# Substitutions in a minibinder against ribonuclease Z

The target is ribonuclease Z, a tRNA-processing enzyme, from an unclassified member of the Flavobacteriales. The site consists mainly of β-strands and their neighbouring loops, with a helix alongside.

Target sequence: MSFKLTILGCSSAVPDLDKHPSSQLLNSNENLFLIDCGEGTQLRLRERNINFQRISHVFISHLHGDHFYGLIGLINSMHLLGRKKELHIFSHFELKSIINSQLQVSSTILNYPLFFHEIPKDSEEVIFENDEIIIENILLDHRIHCSGFIFREKKYLRKLEKENIIKYNIPDFYLNKIRSGDDYKSPTGEIIENKQITKKARQANSYAYCSDTRFKKSISKKIGGIDLLYHESTFHEKHKKLAIKTGHSTAFQAASIAKEAQVKCLLLGHFSKRYKDINLLKNEAQKVFKNVILAESGMQLNFKEIIQNN

Starting minibinder, 67 residues: MSDLEIQVVPGEAIYKRTEDGKRKYYVYIFDAILRDKDGKIVEIKPVRFEAPRFREADADAFIRRQL

In silico complex, binder last:
Amino acid sequence: MSFKLTILGCSSAVPDLDKHPSSQLLNSNENLFLIDCGEGTQLRLRERNINFQRISHVFISHLHGDHFYGLIGLINSMHLLGRKKELHIFSHFELKSIINSQLQVSSTILNYPLFFHEIPKDSEEVIFENDEIIIENILLDHRIHCSGFIFREKKYLRKLEKENIIKYNIPDFYLNKIRSGDDYKSPTGEIIENKQITKKARQANSYAYCSDTRFKKSISKKIGGIDLLYHESTFHEKHKKLAIKTGHSTAFQAASIAKEAQVKCLLLGHFSKRYKDINLLKNEAQKVFKNVILAESGMQLNFKEIIQNN
Amino acid sequence: MSDLEIQVVPGEAIYKRTEDGKRKYYVYIFDAILRDKDGKIVEIKPVRFEAPRFREADADAFIRRQL
């Protein structure tokens, strides 16, 4: 079981043959979370042999077209292919009316439940939680309401060592306490230390997604110590004025957030098409923060490997 | 009317937490379209369903108890 990120698209604005709009798939222990759904997202999922019917939750950062224009097509494809399980969409409230209007004009009655979750506009809250993961919104600074997301896995229970469980005759009703870190206390008063009967589970991981935003220093406080930060780097610092005007960040600014937050790895994306060699953006970021990866379509990142290599 | 088909119209989910923070649940707000075996709409029923997560069987049972 692992925590993996797949980049489906990381280009700004207009789709192109090799430049796909924003979309990412986060796989946490076989739970599939889609983050933004730009045009062509379902094609990128098919290219990866991902069954998109397995996506349970979709998070839309904001309502610019390069982040959600693929969503209605994905919803309809799920319907036509016989989906029955519910789908959850997290977004600003206007998306519900947009999707409902599209379904209404096509006389589409979905064969599966669809639920819209409103992302808070002016506060940072837990927006989703289950037994394995907590998800919060991040307030971003863009031309329209825009949200980032933090994905934090909960701590894993310890793994039982079966040979020692048998050796000490530990009853089944005690095993959940042992998984939680408790020592075993026998009926005769003997204490068996937890480390003798368990081993460490895999590391819980964390991911922060900061799409379209001007430089916003407060992001660094929200995401302190996170394993991977995705931050837009639409522009180089030489175009800083354009970044401010359009509601975007430079690669230098993204790296400054990563450095202040002490993240383990910075993933840059949402590149302007004006740059022929996007290594220009990587080189700028690396003047401030060393561990930088440029996102590209089809890239898959396994968090265990990212952390281990650094 | 136990043979009615239930169709959930797209709705909303609202995350809730008790004041002590120990219990987390969702409030699901949607319309249910009830159809007979010929596909004719018998009733459109507004539904407010509370659960820690959406499970189709639980929602179906909840709606049917109110028929």

The binder's second strand pairs with the backbone of target Leu114 and Phe116, while its side chains reach target residues including Lys96, Pro113, Phe115, His117 and Glu129. Nothing here has been measured: both the structures and the effects of substitutions are computed predictions. Each variant is made from the current lead, initially the starting design, and compared with it.

## Y26I

Binder Tyr26, on the third strand, rests against target His117. With isoleucine there, predicted affinity falls. Ile26 makes no lasting contact with the target, probably because it lacks the ring's reach, and tyrosine stays.

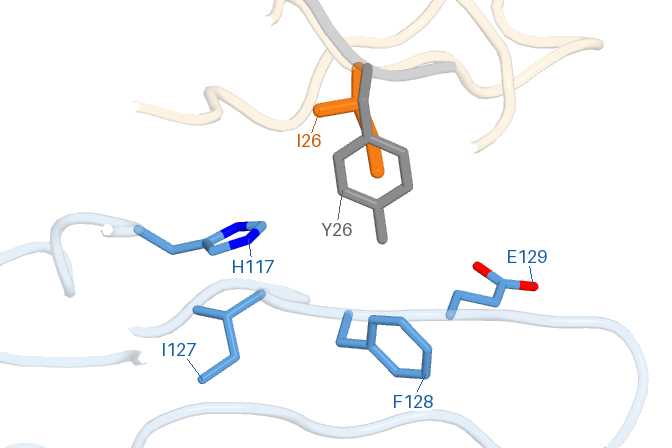
Y26I, with the old side chain in gray, the new one in orange, and target His117, Ile127, Phe128 and Glu129 in blue. The close-ups each come from a single predicted structure, whose polar contacts are dashed; a bond that most other predictions lack is treated as absent in the text.

## A13Y

Binder Ala13, on the second strand, pairs with the backbone of target Phe116 and touches His117. The tyrosine variant is predicted to bind far worse. It has no reliable placement on the target, which suggests that the ring cannot fit while the strands are paired.

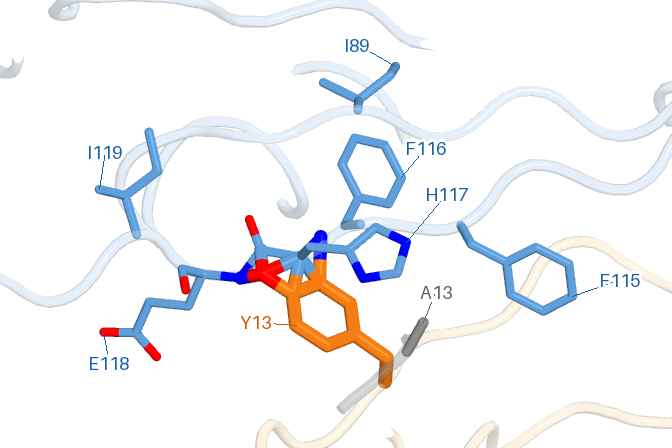
A13Y beside target Ile89 and the stretch from Phe115 to Ile119.

## I29E

Ile29, on the binder's third strand, has no persistent contact with the target. Glutamate here is expected to reduce affinity sharply, and the binding mode becomes uncertain. Interface contacts do not explain this; the isoleucine may support the binder's own fold, where a buried charge would be costly.

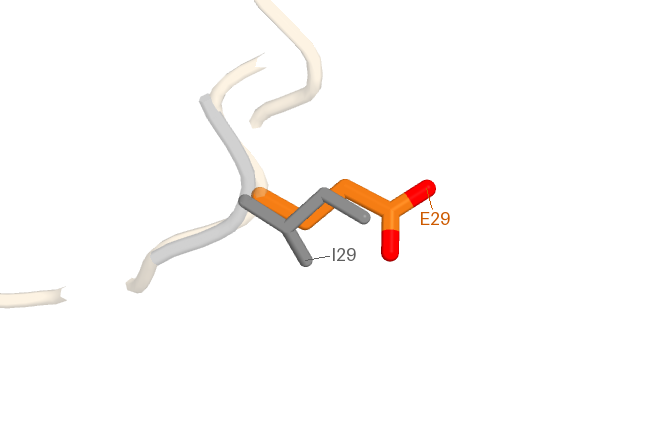
I29E laid onto the earlier design's pose, with no target residue near enough to draw.

## V8H

Binder Val8, on the first strand, lies against target Pro113 and Phe115. Predicted affinity rises with histidine, and this variant becomes the current lead. His8 retains only the Pro113 contact. Binder Gln7 also loses its hydrogen bond to the backbone of target Leu110, and binder Lys24 its salt bridge to target Glu129. The flat imidazole may sit well against proline, but the contacts do not readily account for the gain.

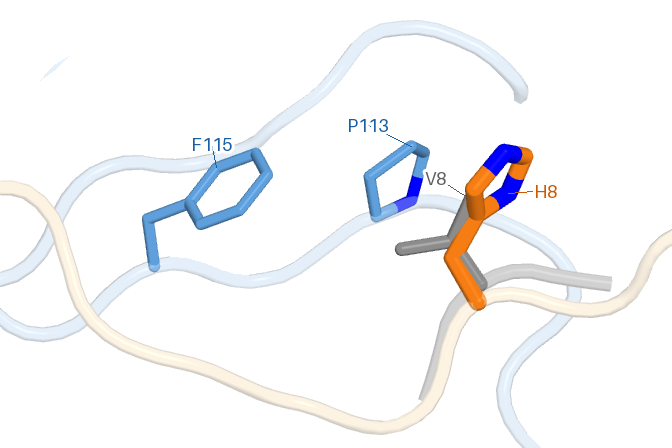
V8H with target Pro113 and Phe115.

## F54H

From a binder loop, Phe54 reaches target Glu86, Pro113 and Phe115. Substituting histidine is expected to reduce affinity, so phenylalanine stays. His54 leaves that patch for target Asp131. Elsewhere, binder Tyr28 meets target His88, and contacts around target Glu129 reshuffle: binder Arg17 loses its salt bridge, Lys24 trades packing for one, and Arg53 comes into contact. The more polar ring is probably a poorer cover for Pro113 and Phe115.

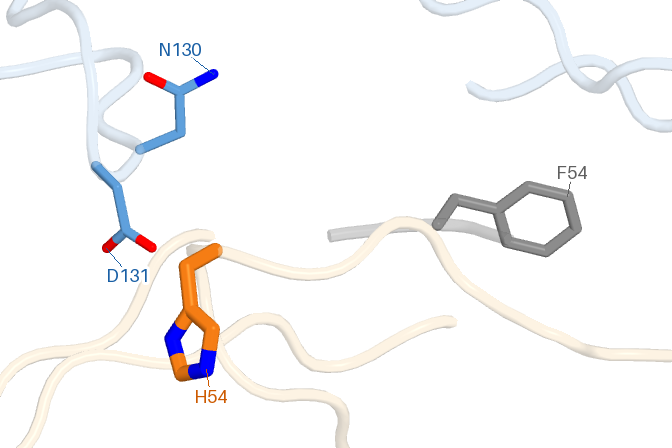
F54H near target Asn130 and Asp131, with the old binder laid onto the new pose.

## Y28W

Binder Tyr28, on the third strand, contacts target Phe115. With tryptophan, the design is predicted to bind worse and is not kept. Trp28 touches target His88 and His117 as well as Phe115, and binder Lys24 regains its salt bridge, but binder Tyr26 loses a hydrogen bond to the backbone of target Glu129. The larger ring may gain its contacts at the price of displacing its neighbours.

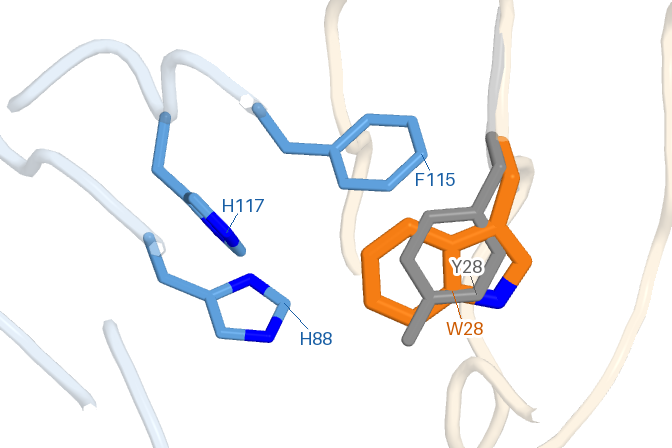
Y28W among target His88, Phe115 and His117.

## E12L

Glu12, on the binder's second strand, lies along target Lys96 and forms a salt bridge with it. Leucine leaves predicted affinity essentially unchanged, and the current lead keeps glutamate. Leu12 still touches the lysine, and binder Gln7 recovers its hydrogen bond to target Leu110. Either the charge pair contributes little, or these contacts make up for it.

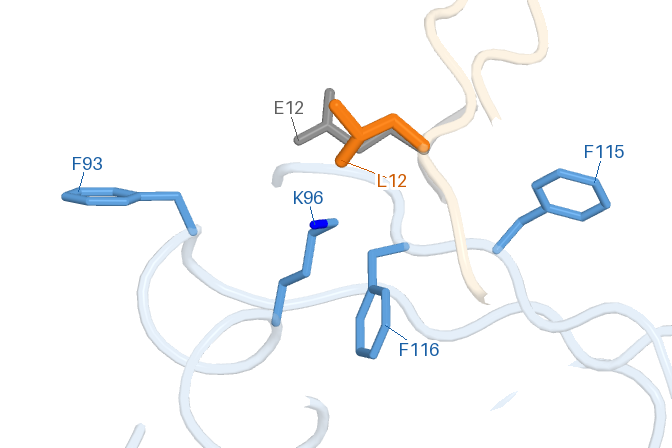
E12L with target Phe93, Lys96, Phe115 and Phe116.

## A13T

Threonine adds a small branched side chain at binder Ala13, which pairs with target Phe116 and abuts His117. Predicted affinity falls steeply. No well-defined complex emerges, so even modest extra bulk seems too much here, despite threonine's general liking for strands.

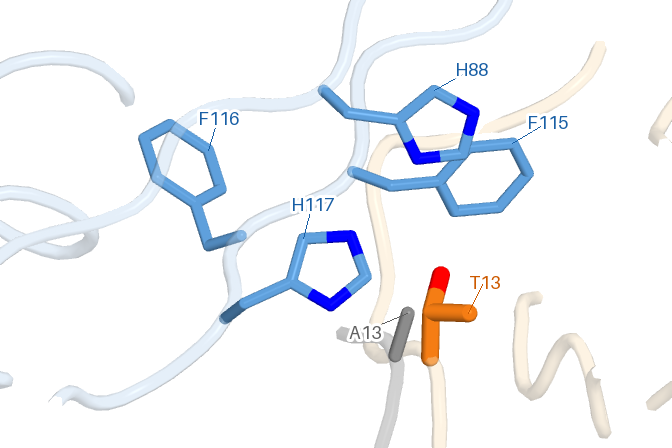
A13T beside target His88, Phe115, Phe116 and His117.

## A13H

Histidine replaces the methyl group of binder Ala13, next to target His117, with a polar ring. This is expected to reduce affinity greatly. The binder cannot be placed with confidence, plausibly because the ring crowds the paired strands.

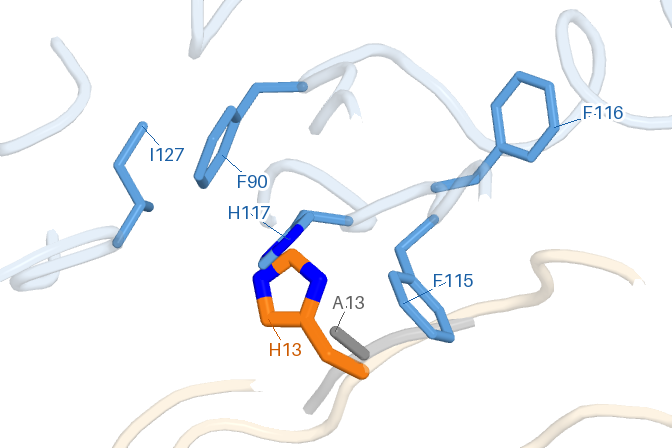
A13H laid onto the earlier design's pose, near target Phe90, Phe115, Phe116, His117 and Ile127.

## A13Q

Glutamine puts a longer, flexible side chain where binder Ala13 meets target Phe116 and His117. The variant is predicted to bind much worse, and its position on the target is unresolved. Aromatic, branched and flexible replacements all fare alike, which points to a shortage of room. Alanine stays.

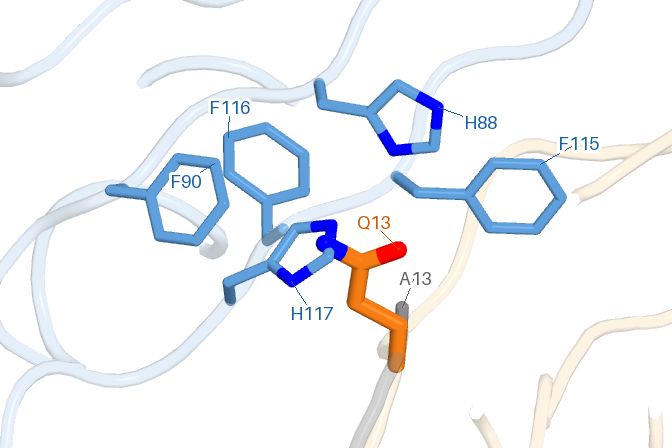
A13Q laid onto the earlier design's pose, near target His88, Phe90 and Phe115 to His117.

## G11F

Binder Gly11, on the second strand, makes backbone hydrogen bonds with target Leu114 and Phe116. Phenylalanine brings a large fall in predicted affinity. The variant has no dependable bound arrangement; having no side chain is probably what lets glycine draw the backbones together.

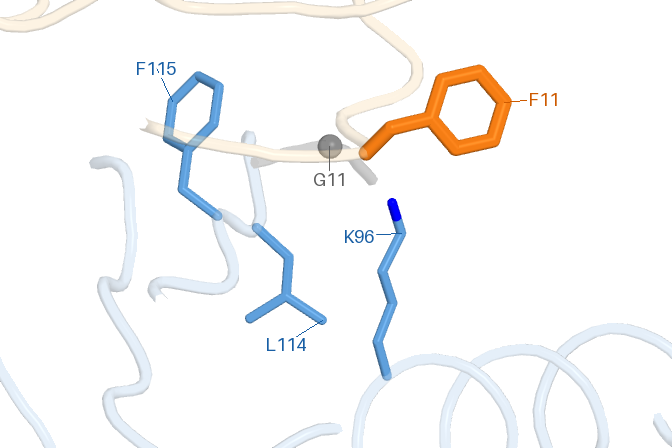
G11F with target Lys96, Leu114 and Phe115.

## F54I

Isoleucine swaps the ring of binder Phe54, which covers target Glu86, Pro113 and Phe115, for a branched aliphatic group. Predicted affinity drops far below that of the current lead. The binder docks differently, and Ile54 has no sustained contact with the target. Together with the histidine result, this suggests that the patch needs a side chain both aromatic and nonpolar.

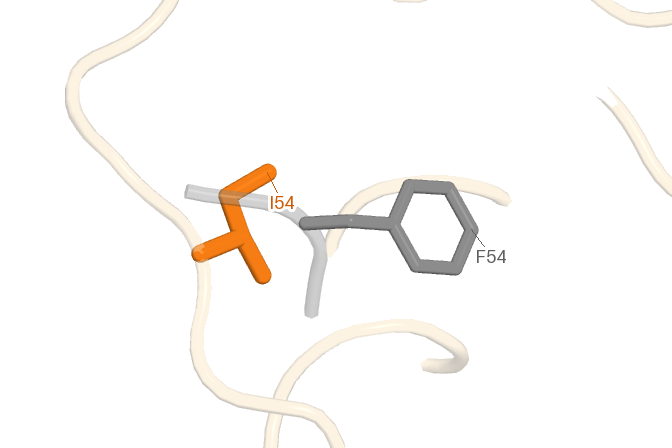
F54I, with the old binder laid onto the new pose and no target residue close enough to draw.

## Y28S

Serine keeps a hydroxyl at binder Tyr28 but removes the ring that leans on target Phe115. The substitution is expected to reduce affinity severely. Ser28 still touches Phe115, binder Ala13 gains contact with that residue and a backbone hydrogen bond to target His117, and binder Lys24 regains its salt bridge. These contacts do not explain the loss. Since tryptophan also scores below tyrosine in predicted affinity, tyrosine may simply be the best-matched size, and it stays.

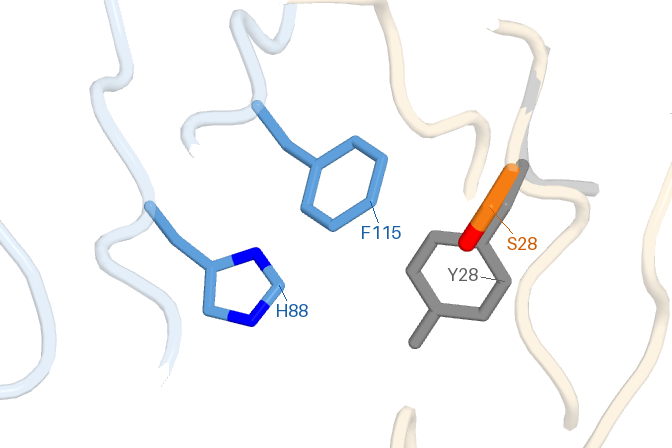
Y28S with target His88 and Phe115.

## K24P

In the current lead, binder Lys24 on the third strand lies against target Glu129 and Asn130 without a salt bridge. The proline variant is predicted to bind better and takes over as the current lead, carrying V8H/K24P. Pro24 touches only Glu129. With no new contact to credit, the benefit may come from proline restraining the backbone in a suitable shape.

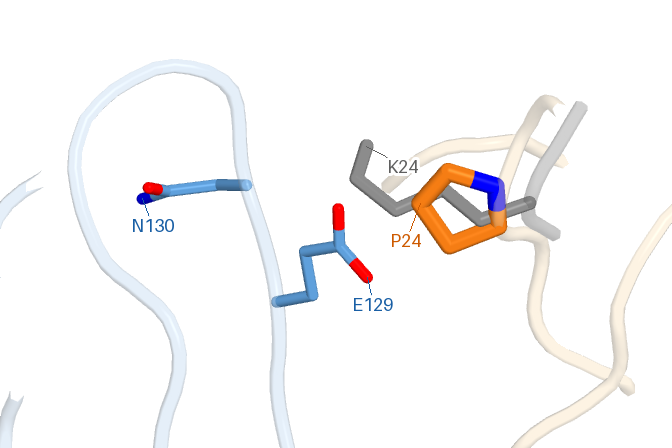
K24P beside target Glu129 and Asn130.

## Y15F

Binder Tyr15, on the second strand, contacts target Val126 and hydrogen-bonds to Glu129. Predicted affinity rises when it becomes phenylalanine, making V8H/Y15F/K24P the current lead. The hydrogen bond is gone, but Phe15 lies along target Val126, Ile127, Phe128 and Glu129. Without a hydroxyl to satisfy, the ring can presumably settle more closely on this largely nonpolar stretch.

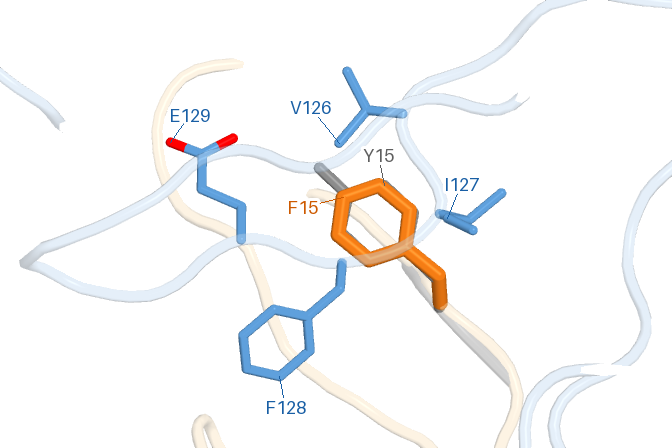
Y15F with target Val126, Ile127, Phe128 and Glu129.

## E56L

Glu56, in the binder's helix, only grazes target Lys84 and Pro113. Leucine is expected to enhance affinity and is carried forward. Leu56 remains just as peripheral, but binder Gln7 gains hydrogen bonds to target Asn111 and the backbone of Ile109, and binder Ile33 now meets Ile109. The effect therefore looks indirect, perhaps a small change in how the binder is seated.

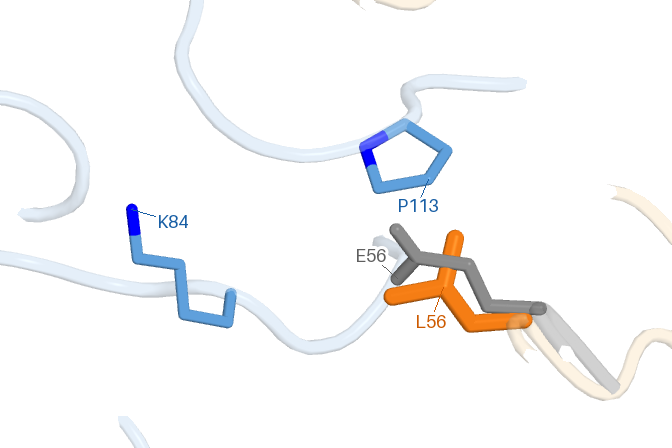
E56L near target Lys84 and Pro113.

## V8H/Y15F/K24P/E56L and what the target wants

The best design overall carries V8H/Y15F/K24P/E56L. It is predicted to bind far better than the starting design, and its interface is modelled with confidence.

Final sequence: MSDLEIQHVPGEAIFKRTEDGKRPYYVYIFDAILRDKDGKIVEIKPVRFEAPRFRLADADAFIRRQL

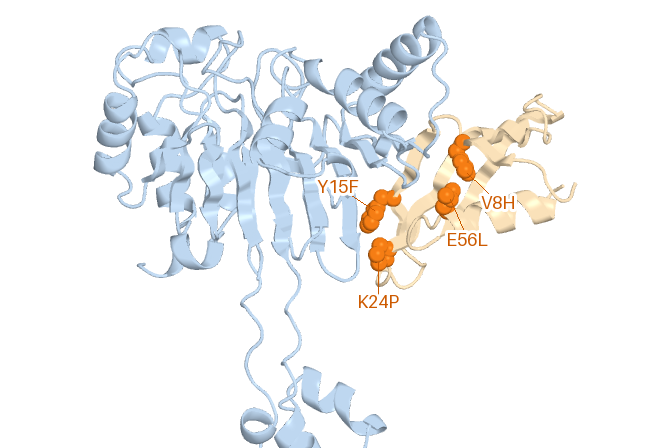
The whole final complex, with the target in pale blue, the binder in pale orange, and the V8H/Y15F/K24P/E56L side chains as orange spheres.

The predictions favor a binder strand paired closely with target Leu114 and Phe116, with glycine at binder position 11 and alanine at 13. Aromatic binder residues surround this pairing: Phe54 on target Pro113 and Phe115, Tyr28 on Phe115, Tyr26 on His117, and Phe15 on Val126. Binder Phe30 also touches target Phe115, and binder Arg17 forms a salt bridge with target Glu129, but neither is varied.

Toward the edges of the interface, the predictions prefer histidine at binder position 8, proline at 24 and leucine at 56, while glutamate and leucine serve about equally at 12. They argue against added bulk at 11 or 13, removing the rings at 26, 28 or 54, a larger ring at 28, a polar ring at 54, and a negative charge in place of Ile29. Extra contacts alone are a poor guide here, since several variants gain them while predicted affinity falls.